The starting design is a nanobody modelled against a DUF2285 domain-containing protein from Mesorhizobium. All structures and binding effects here come from computation, not measurement.

Target sequence: MPEIPPYEDSPPNVDAITDYDWRHRITYLRLFDAARDGADWREAVEIIFGFDVDAHPERAKRIYDSHLARARWMSEVGYRYLVQGRFVQ

Starting nanobody: QVQLQESGGGLVQAGGSLRLSCAASGRIDGFYIIGWFRKAPGKEREFVAAITLEFGTTYYADSVKGRFAFSRDNAKNTVYLQMNSLKPEDTAVYYCVALNFDFTSGSGIKVSVYWGQGTQVTVSS

Co-folded model of the target and the binder:
Amino acid sequence: MPEIPPYEDSPPNVDAITDYDWRHRITYLRLFDAARDGADWREAVEIIFGFDVDAHPERAKRIYDSHLARARWMSEVGYRYLVQGRFVQ
Amino acid sequence: QVQLQESGGGLVQAGGSLRLSCAASGRIDGFYIIGWFRKAPGKEREFVAAITLEFGTTYYADSVKGRFAFSRDNAKNTVYLQMNSLKPEDTAVYYCVALNFDFTSGSGIKVSVYWGQGTQVTVSS
Repeated sequence: MPEIPPYEDSPPNVDAITDYDWRHRITYLRLFDAARDGADWREAVEIIFGFDVDAHPERAKRIYDSHLARARWMSEVGYRYLVQGRFVQ
Repeated sequence: QVQLQESGGGLVQAGGSLRLSCAASGRIDGFYIIGWFRKAPGKEREFVAAITLEFGTTYYADSVKGRFAFSRDNAKNTVYLQMNSLKPEDTAVYYCVALNFDFTSGSGIKVSVYWGQGTQVTVSS
């Protein structure tokens, strides 16, 4: 298992790709895949973040929900760039 | 330097099929998203389809949903667009487009865009 980079309880919630997002790109992909496959969120948090869910269940849920929401946003951001027709040269 | 090359265009009767391919001179798995646009005479360039390479999420214009589908050959670093049940309205030059996001430290985010030269698709009635 690759080591996870240092993480926060929540990614920055802004309408732009951040350095945090890039550092956690693999984390987002793993969460996205796990959710699509119907994996238990507690198991996903323990495996992907190495976080002790039983010790801090409310914090674990915040980490999961916020990072999964960001992963879904990341899966769509490229499409938005294409259809808006605004490409950075 | 990355160059995109389309292939698979041609002439086909309505109801027929074609498979477009988009290949990169470098590695295609480094791109965030690969897509297709098309340009017909007298019309603006329009979005056709896209795939987010690592996430696997696909997007299709309403006009092609259910008829066009992506596939990928990881061994060849090639993305394919299968176009079925083709209509005369699908006649256009099809362009492959790729976006890369570069997050190198200290400079913020740079988005690089690469376009292919286009391949003609002609659907006769």

Numbering runs sequentially along each chain, not by an antibody scheme. In CDR2, F55 nestles among target Y28, L29, F32, M74 and S75, while Y59 hydrogen-bonds to the backbone of target S75. CDR1 residues Y32 and I33 lie against target G78, and framework F37 and F47 cover target Y79, L82 and V83. CDR3 spans target I17, W22, Y81, L82 and F87.

What do I33F, Y59F, L99I and F103V do together?

The predicted effect is strongly negative. I33 and L99 normally share target L82, Y59 bonds to target S75, and F103 covers target I17 and W22. The mutant cannot be placed reliably, so crowding at 33 and the missing hydroxyl at 59 are only possible causes.

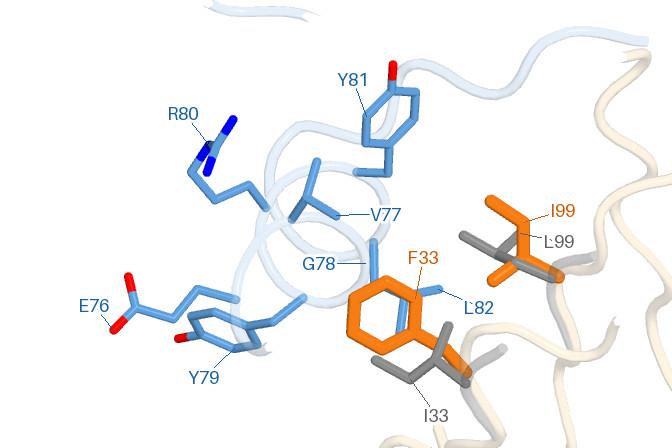
I33F and L99I overlaid on the earlier pose near target G78, Y81 and L82, with old side chains gray, new ones orange and target residues blue. Dashes in these pictures mark polar contacts in a single prediction; only those that persist from model to model count as bonds in the text.

How about Y32L, Y59V, F101Y and F103I?

Computed binding goes down sharply, leaving no dependable pose. Aliphatic side chains replace rings that meet target M74 (Y32), Y79 (Y59) and W22 (F103), and position 101, beside target Y81, gains a hydroxyl. Lost aromatic surface may be responsible.

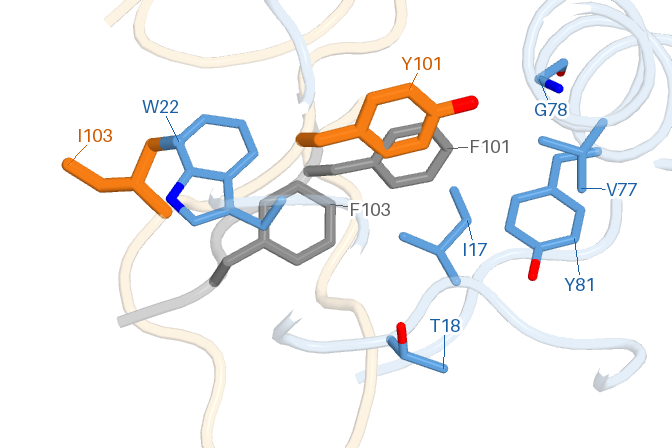
F101Y and F103I beside target I17, W22 and Y81.

What happens with F103R alone?

It is predicted to improve binding and becomes the running best. Arginine lies against target I17 and W22 as phenylalanine did, while binder Y59 loses touch with target E76. The contacts do not explain the gain, though a positive charge may suit nearby target D19.

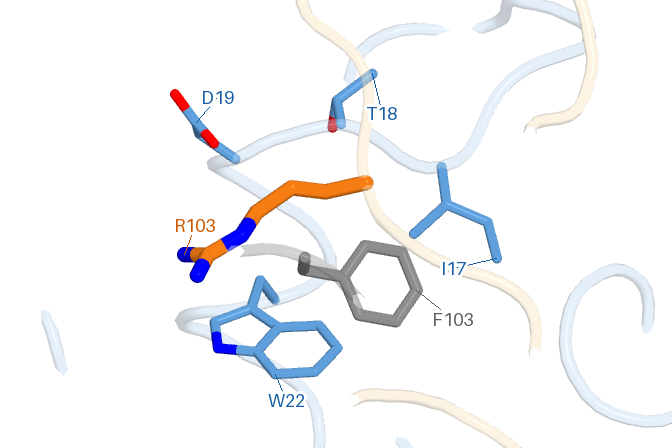
F103R with target I17, D19 and W22.

Where do D29N, F101Q and R103E lead?

They lead to a large predicted loss. Q101 meets only target W22, giving up the ring's contacts with target I17, G78 and Y81, and neither N29 nor E103 holds a lasting contact. Binder E54 gains a salt bridge to target R25, but lost packing and an acid near target D19 plausibly outweigh it.

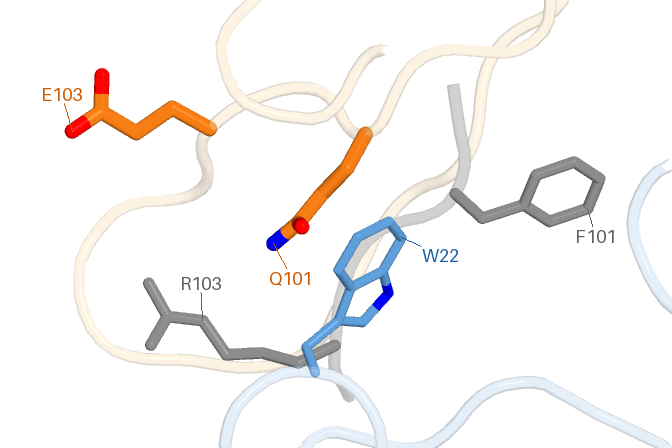
F101Q and R103E near target W22, with the old binder overlaid on the new pose.

How do F55V, Y59R and R103K fare?

This mutant comes out far behind in the prediction, with its placement uncertain. Valine is probably too small to span the hydrophobic patch under F55, but Y59's ring on target Y79 and R103's guanidinium group disappear too.

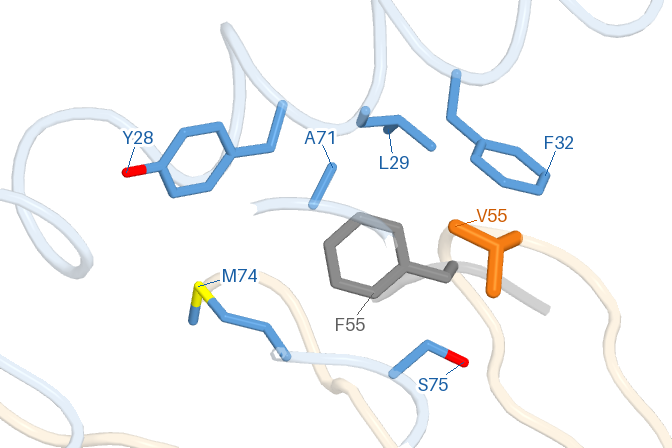
F55V among target Y28, L29, F32 and M74.

What follows from G30S, F31N, G35A and A50I?

The set is predicted to impair binding severely, and no trustworthy pose emerges. Beforehand, F31 rests on target I17, R25 and M74, G30 grazes target W22, and G35 and A50 just reach target L82. Larger side chains may not fit at those small positions.

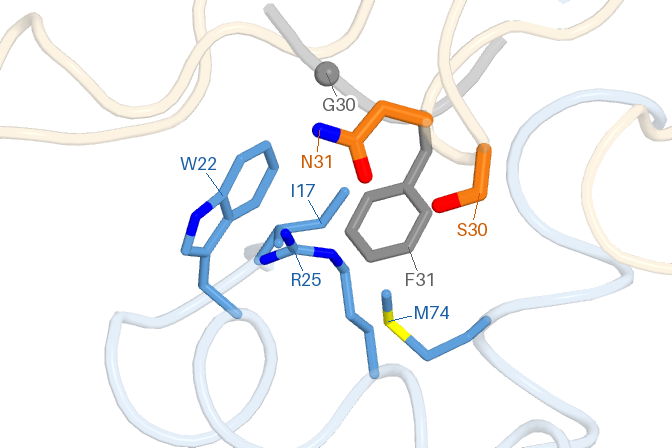
F31N and G30S overlaid on the earlier pose near target I17, W22, R25 and M74.

And D29F, G35E, T57I and T104I?

The predicted loss is large, and the pose is unresolved. In the running best, D29 brushes target W22, T57 skims target F32 and S75, and T104 shares a backbone hydrogen bond with target I17. One suspect is G35E, which could bury a charge beside target L82.

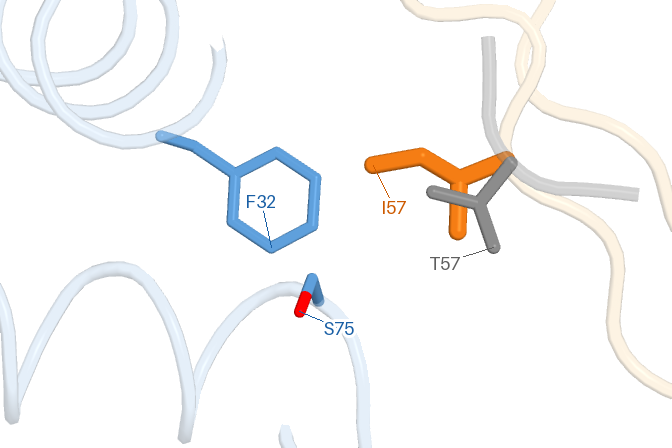
T57I next to target F32 and S75.

What is the effect of T52P, E54K, T57G and T104R?

Computed binding drops steeply, with no credible complex to inspect. T52, E54 and T57 touch the target only lightly, around its S75, L29 and F32, but they flank binder F55. Proline and glycine might distort the loop that presents that ring.

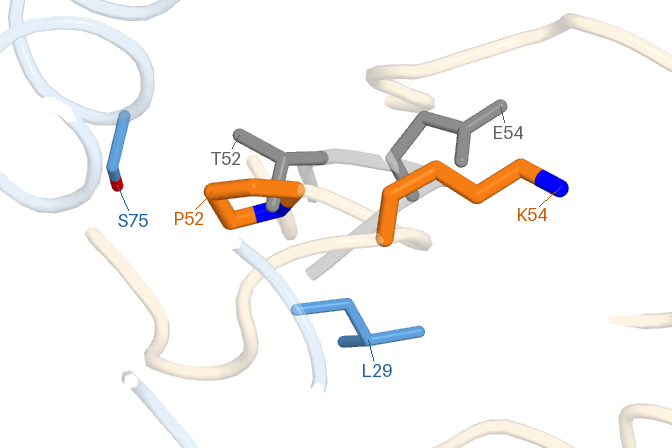
E54K and T52P near target L29 and S75.

What does T104N do by itself?

The predicted effect is about neutral, and the mutation is not kept. The backbone hydrogen bond to target I17 goes and asparagine finds no stable partner, which suggests that this bond contributes little.

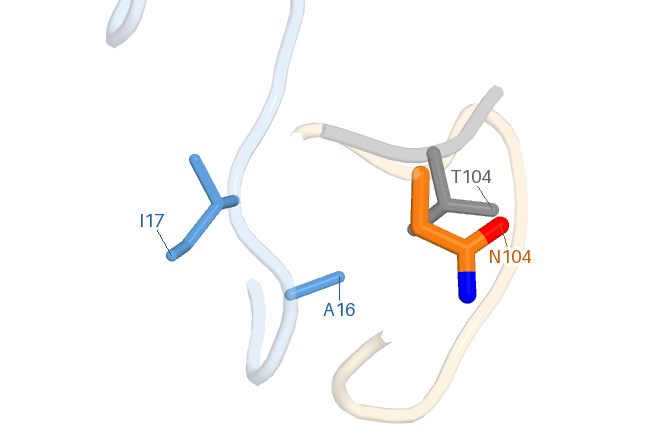
T104N beside target A16 and I17.

How do F31N, T52N and V111A turn out?

They bring a large predicted gain, and all pass into the running best. N31 trades the ring's packing for a hydrogen bond to the backbone of target M74, while N52 stays peripheral. A111 keeps target Y81, adds target F87 and pairs backbone to backbone with target V88, perhaps because a smaller side chain lets the chains approach. Binder T57 settles onto target F32, and binder I33 leaves target L82. No single mutation can take the credit, but F31N, earlier part of a losing set, is evidently tolerable here.

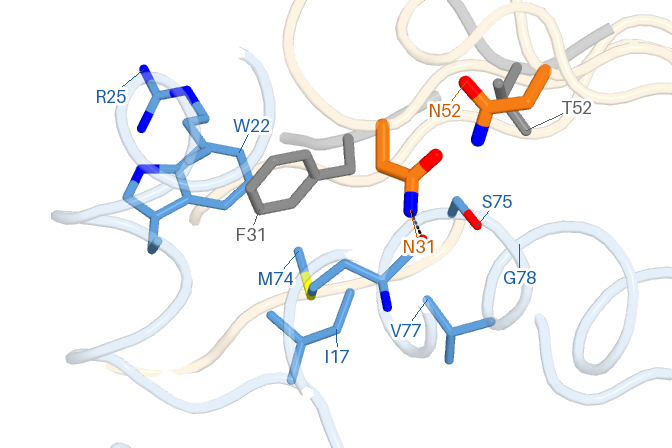
F31N and T52N with target W22, R25, M74 and S75.

What comes of I33V, E54L, N100R and D102N?

Computed binding goes up, making this the running best. V33 still meets target G78, and L54 still meets target L29, a plausibly better partner for leucine than for glutamate. R100 has no persistent contact, and N102 only grazes target W22. Elsewhere, N31 hydrogen-bonds to target R25, F101 reaches target W22, and L99 shifts from target Y81 to G78. Which mutation matters most is unclear.

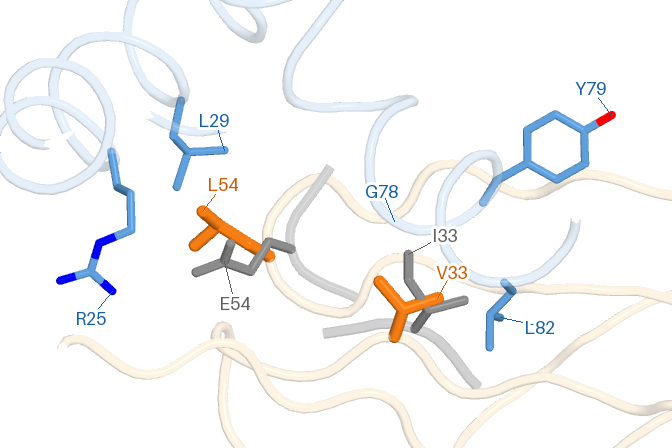
I33V and E54L near target R25, L29 and G78.

How does F101H compare?

It comes out behind in the prediction. Histidine keeps target I17 and Y81 and adds V77, but lets go of W22 and G78. Despite some new packing elsewhere, N31 loses its bond to target R25, and R103 loses the salt bridge it now makes with target D19. A smaller, more polar ring seems less suited to this hydrophobic site.

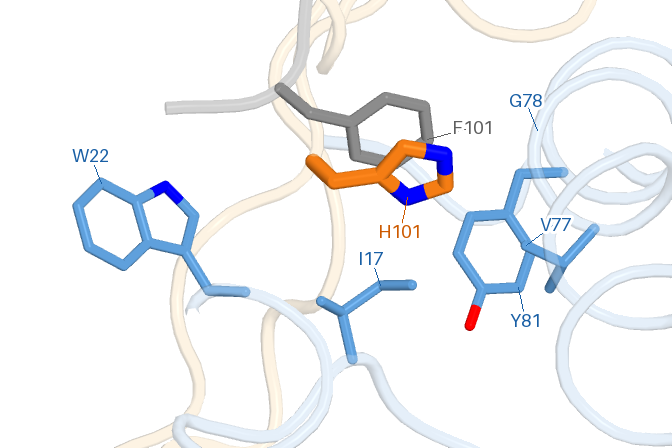
F101H among target I17, W22, V77, G78 and Y81.

What about F55I, L99G, F101L and R103Q?

The effect on predicted binding is heavily negative, and the mutant has no convincing pose. It gives up the rings at 55 and 101, the leucine on target L82 and F87, and the charge facing target D19. Any of these could contribute.

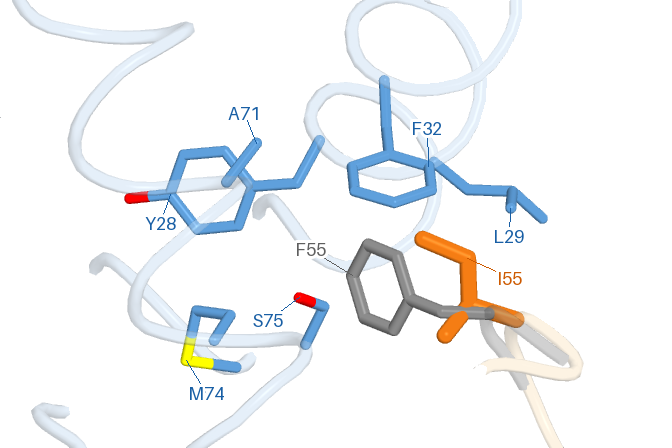
F55I overlaid on the earlier pose among target Y28, L29, F32 and M74.

What do N31K, Y59A and R103M change?

Computed binding falls a long way. K31 and M103 still touch target W22, and A59 still touches target Y79, but their hydrogen bonds to target R25 and S75 and the salt bridge to target D19 are gone. F101 also slips off target W22 and Y81. The remaining packing apparently cannot replace those links.

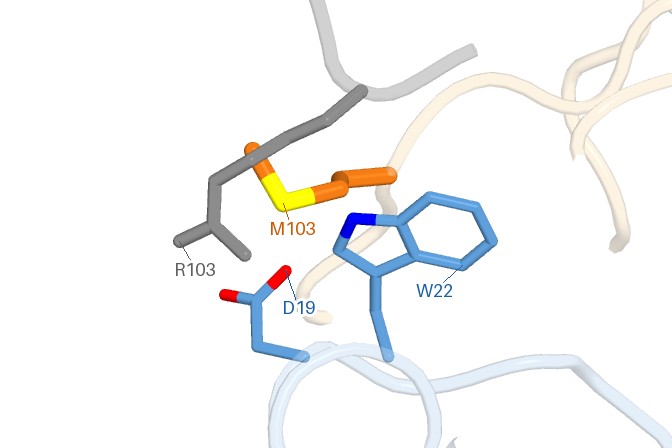
R103M beside target D19 and W22.

Where does V33Y land?

It lands far behind in the prediction. Tyrosine keeps target G78, adds target Y79 and hydrogen-bonds to the target backbone at M74, S75 and G78. However, F55 loses target M74 and T57 loses its bond to target S75, so the bulky ring may displace its neighbours. That would also fit the earlier loss with the set containing I33F.

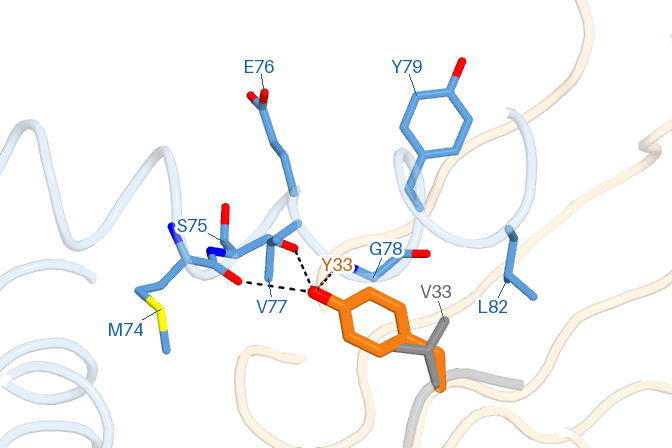
V33Y against target M74, S75, G78 and Y79.

What does L54F bring?

Predicted binding is essentially unchanged, so leucine stays. Phenylalanine keeps target L29 and extends to target R25 and I26, but the extra contact brings no evident benefit.

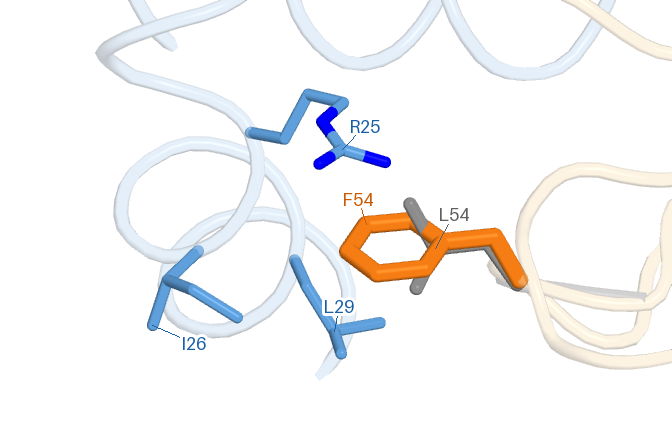
L54F with target R25, I26 and L29.

The best design overall carries F31N, I33V, T52N, E54L, N100R, D102N, F103R and V111A. It comes out far ahead of the start in the prediction, with a confidently modelled interface.

Final nanobody: QVQLQESGGGLVQAGGSLRLSCAASGRIDGNYVIGWFRKAPGKEREFVAAINLLFGTTYYADSVKGRFAFSRDNAKNTVYLQMNSLKPEDTAVYYCVALRFNRTSGSGIKASVYWGQGTQVTVSS

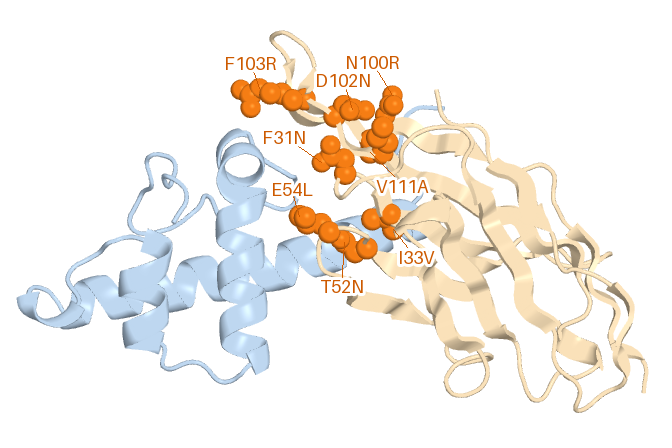
The final complex, with the target pale blue, the binder pale orange and side chains that differ from the start as orange spheres.

What, then, does this target want from a binder?

The predictions favor a hydrophobic core, with phenylalanine at 55 against target Y28, L29, F32 and M74, and at 101 against target I17, W22 and Y81. Binder F37, F47, V97 and L99 cover the area around target L82. At the edges, they favor arginine at 103 near target D19, Y59 and T57 bonding to the backbone of target S75, and N31 reaching target R25. Alanine at 111 accompanies backbone pairing with target V88, and either leucine or phenylalanine serves at 54.

They disfavor a bulky ring at 33, histidine at 101, and combinations that strip away the aromatic anchors or polar links or enlarge G35. The preferences at 33, 101 and 103 have support from single mutations, whereas most others are inferred from grouped changes and modelled contacts.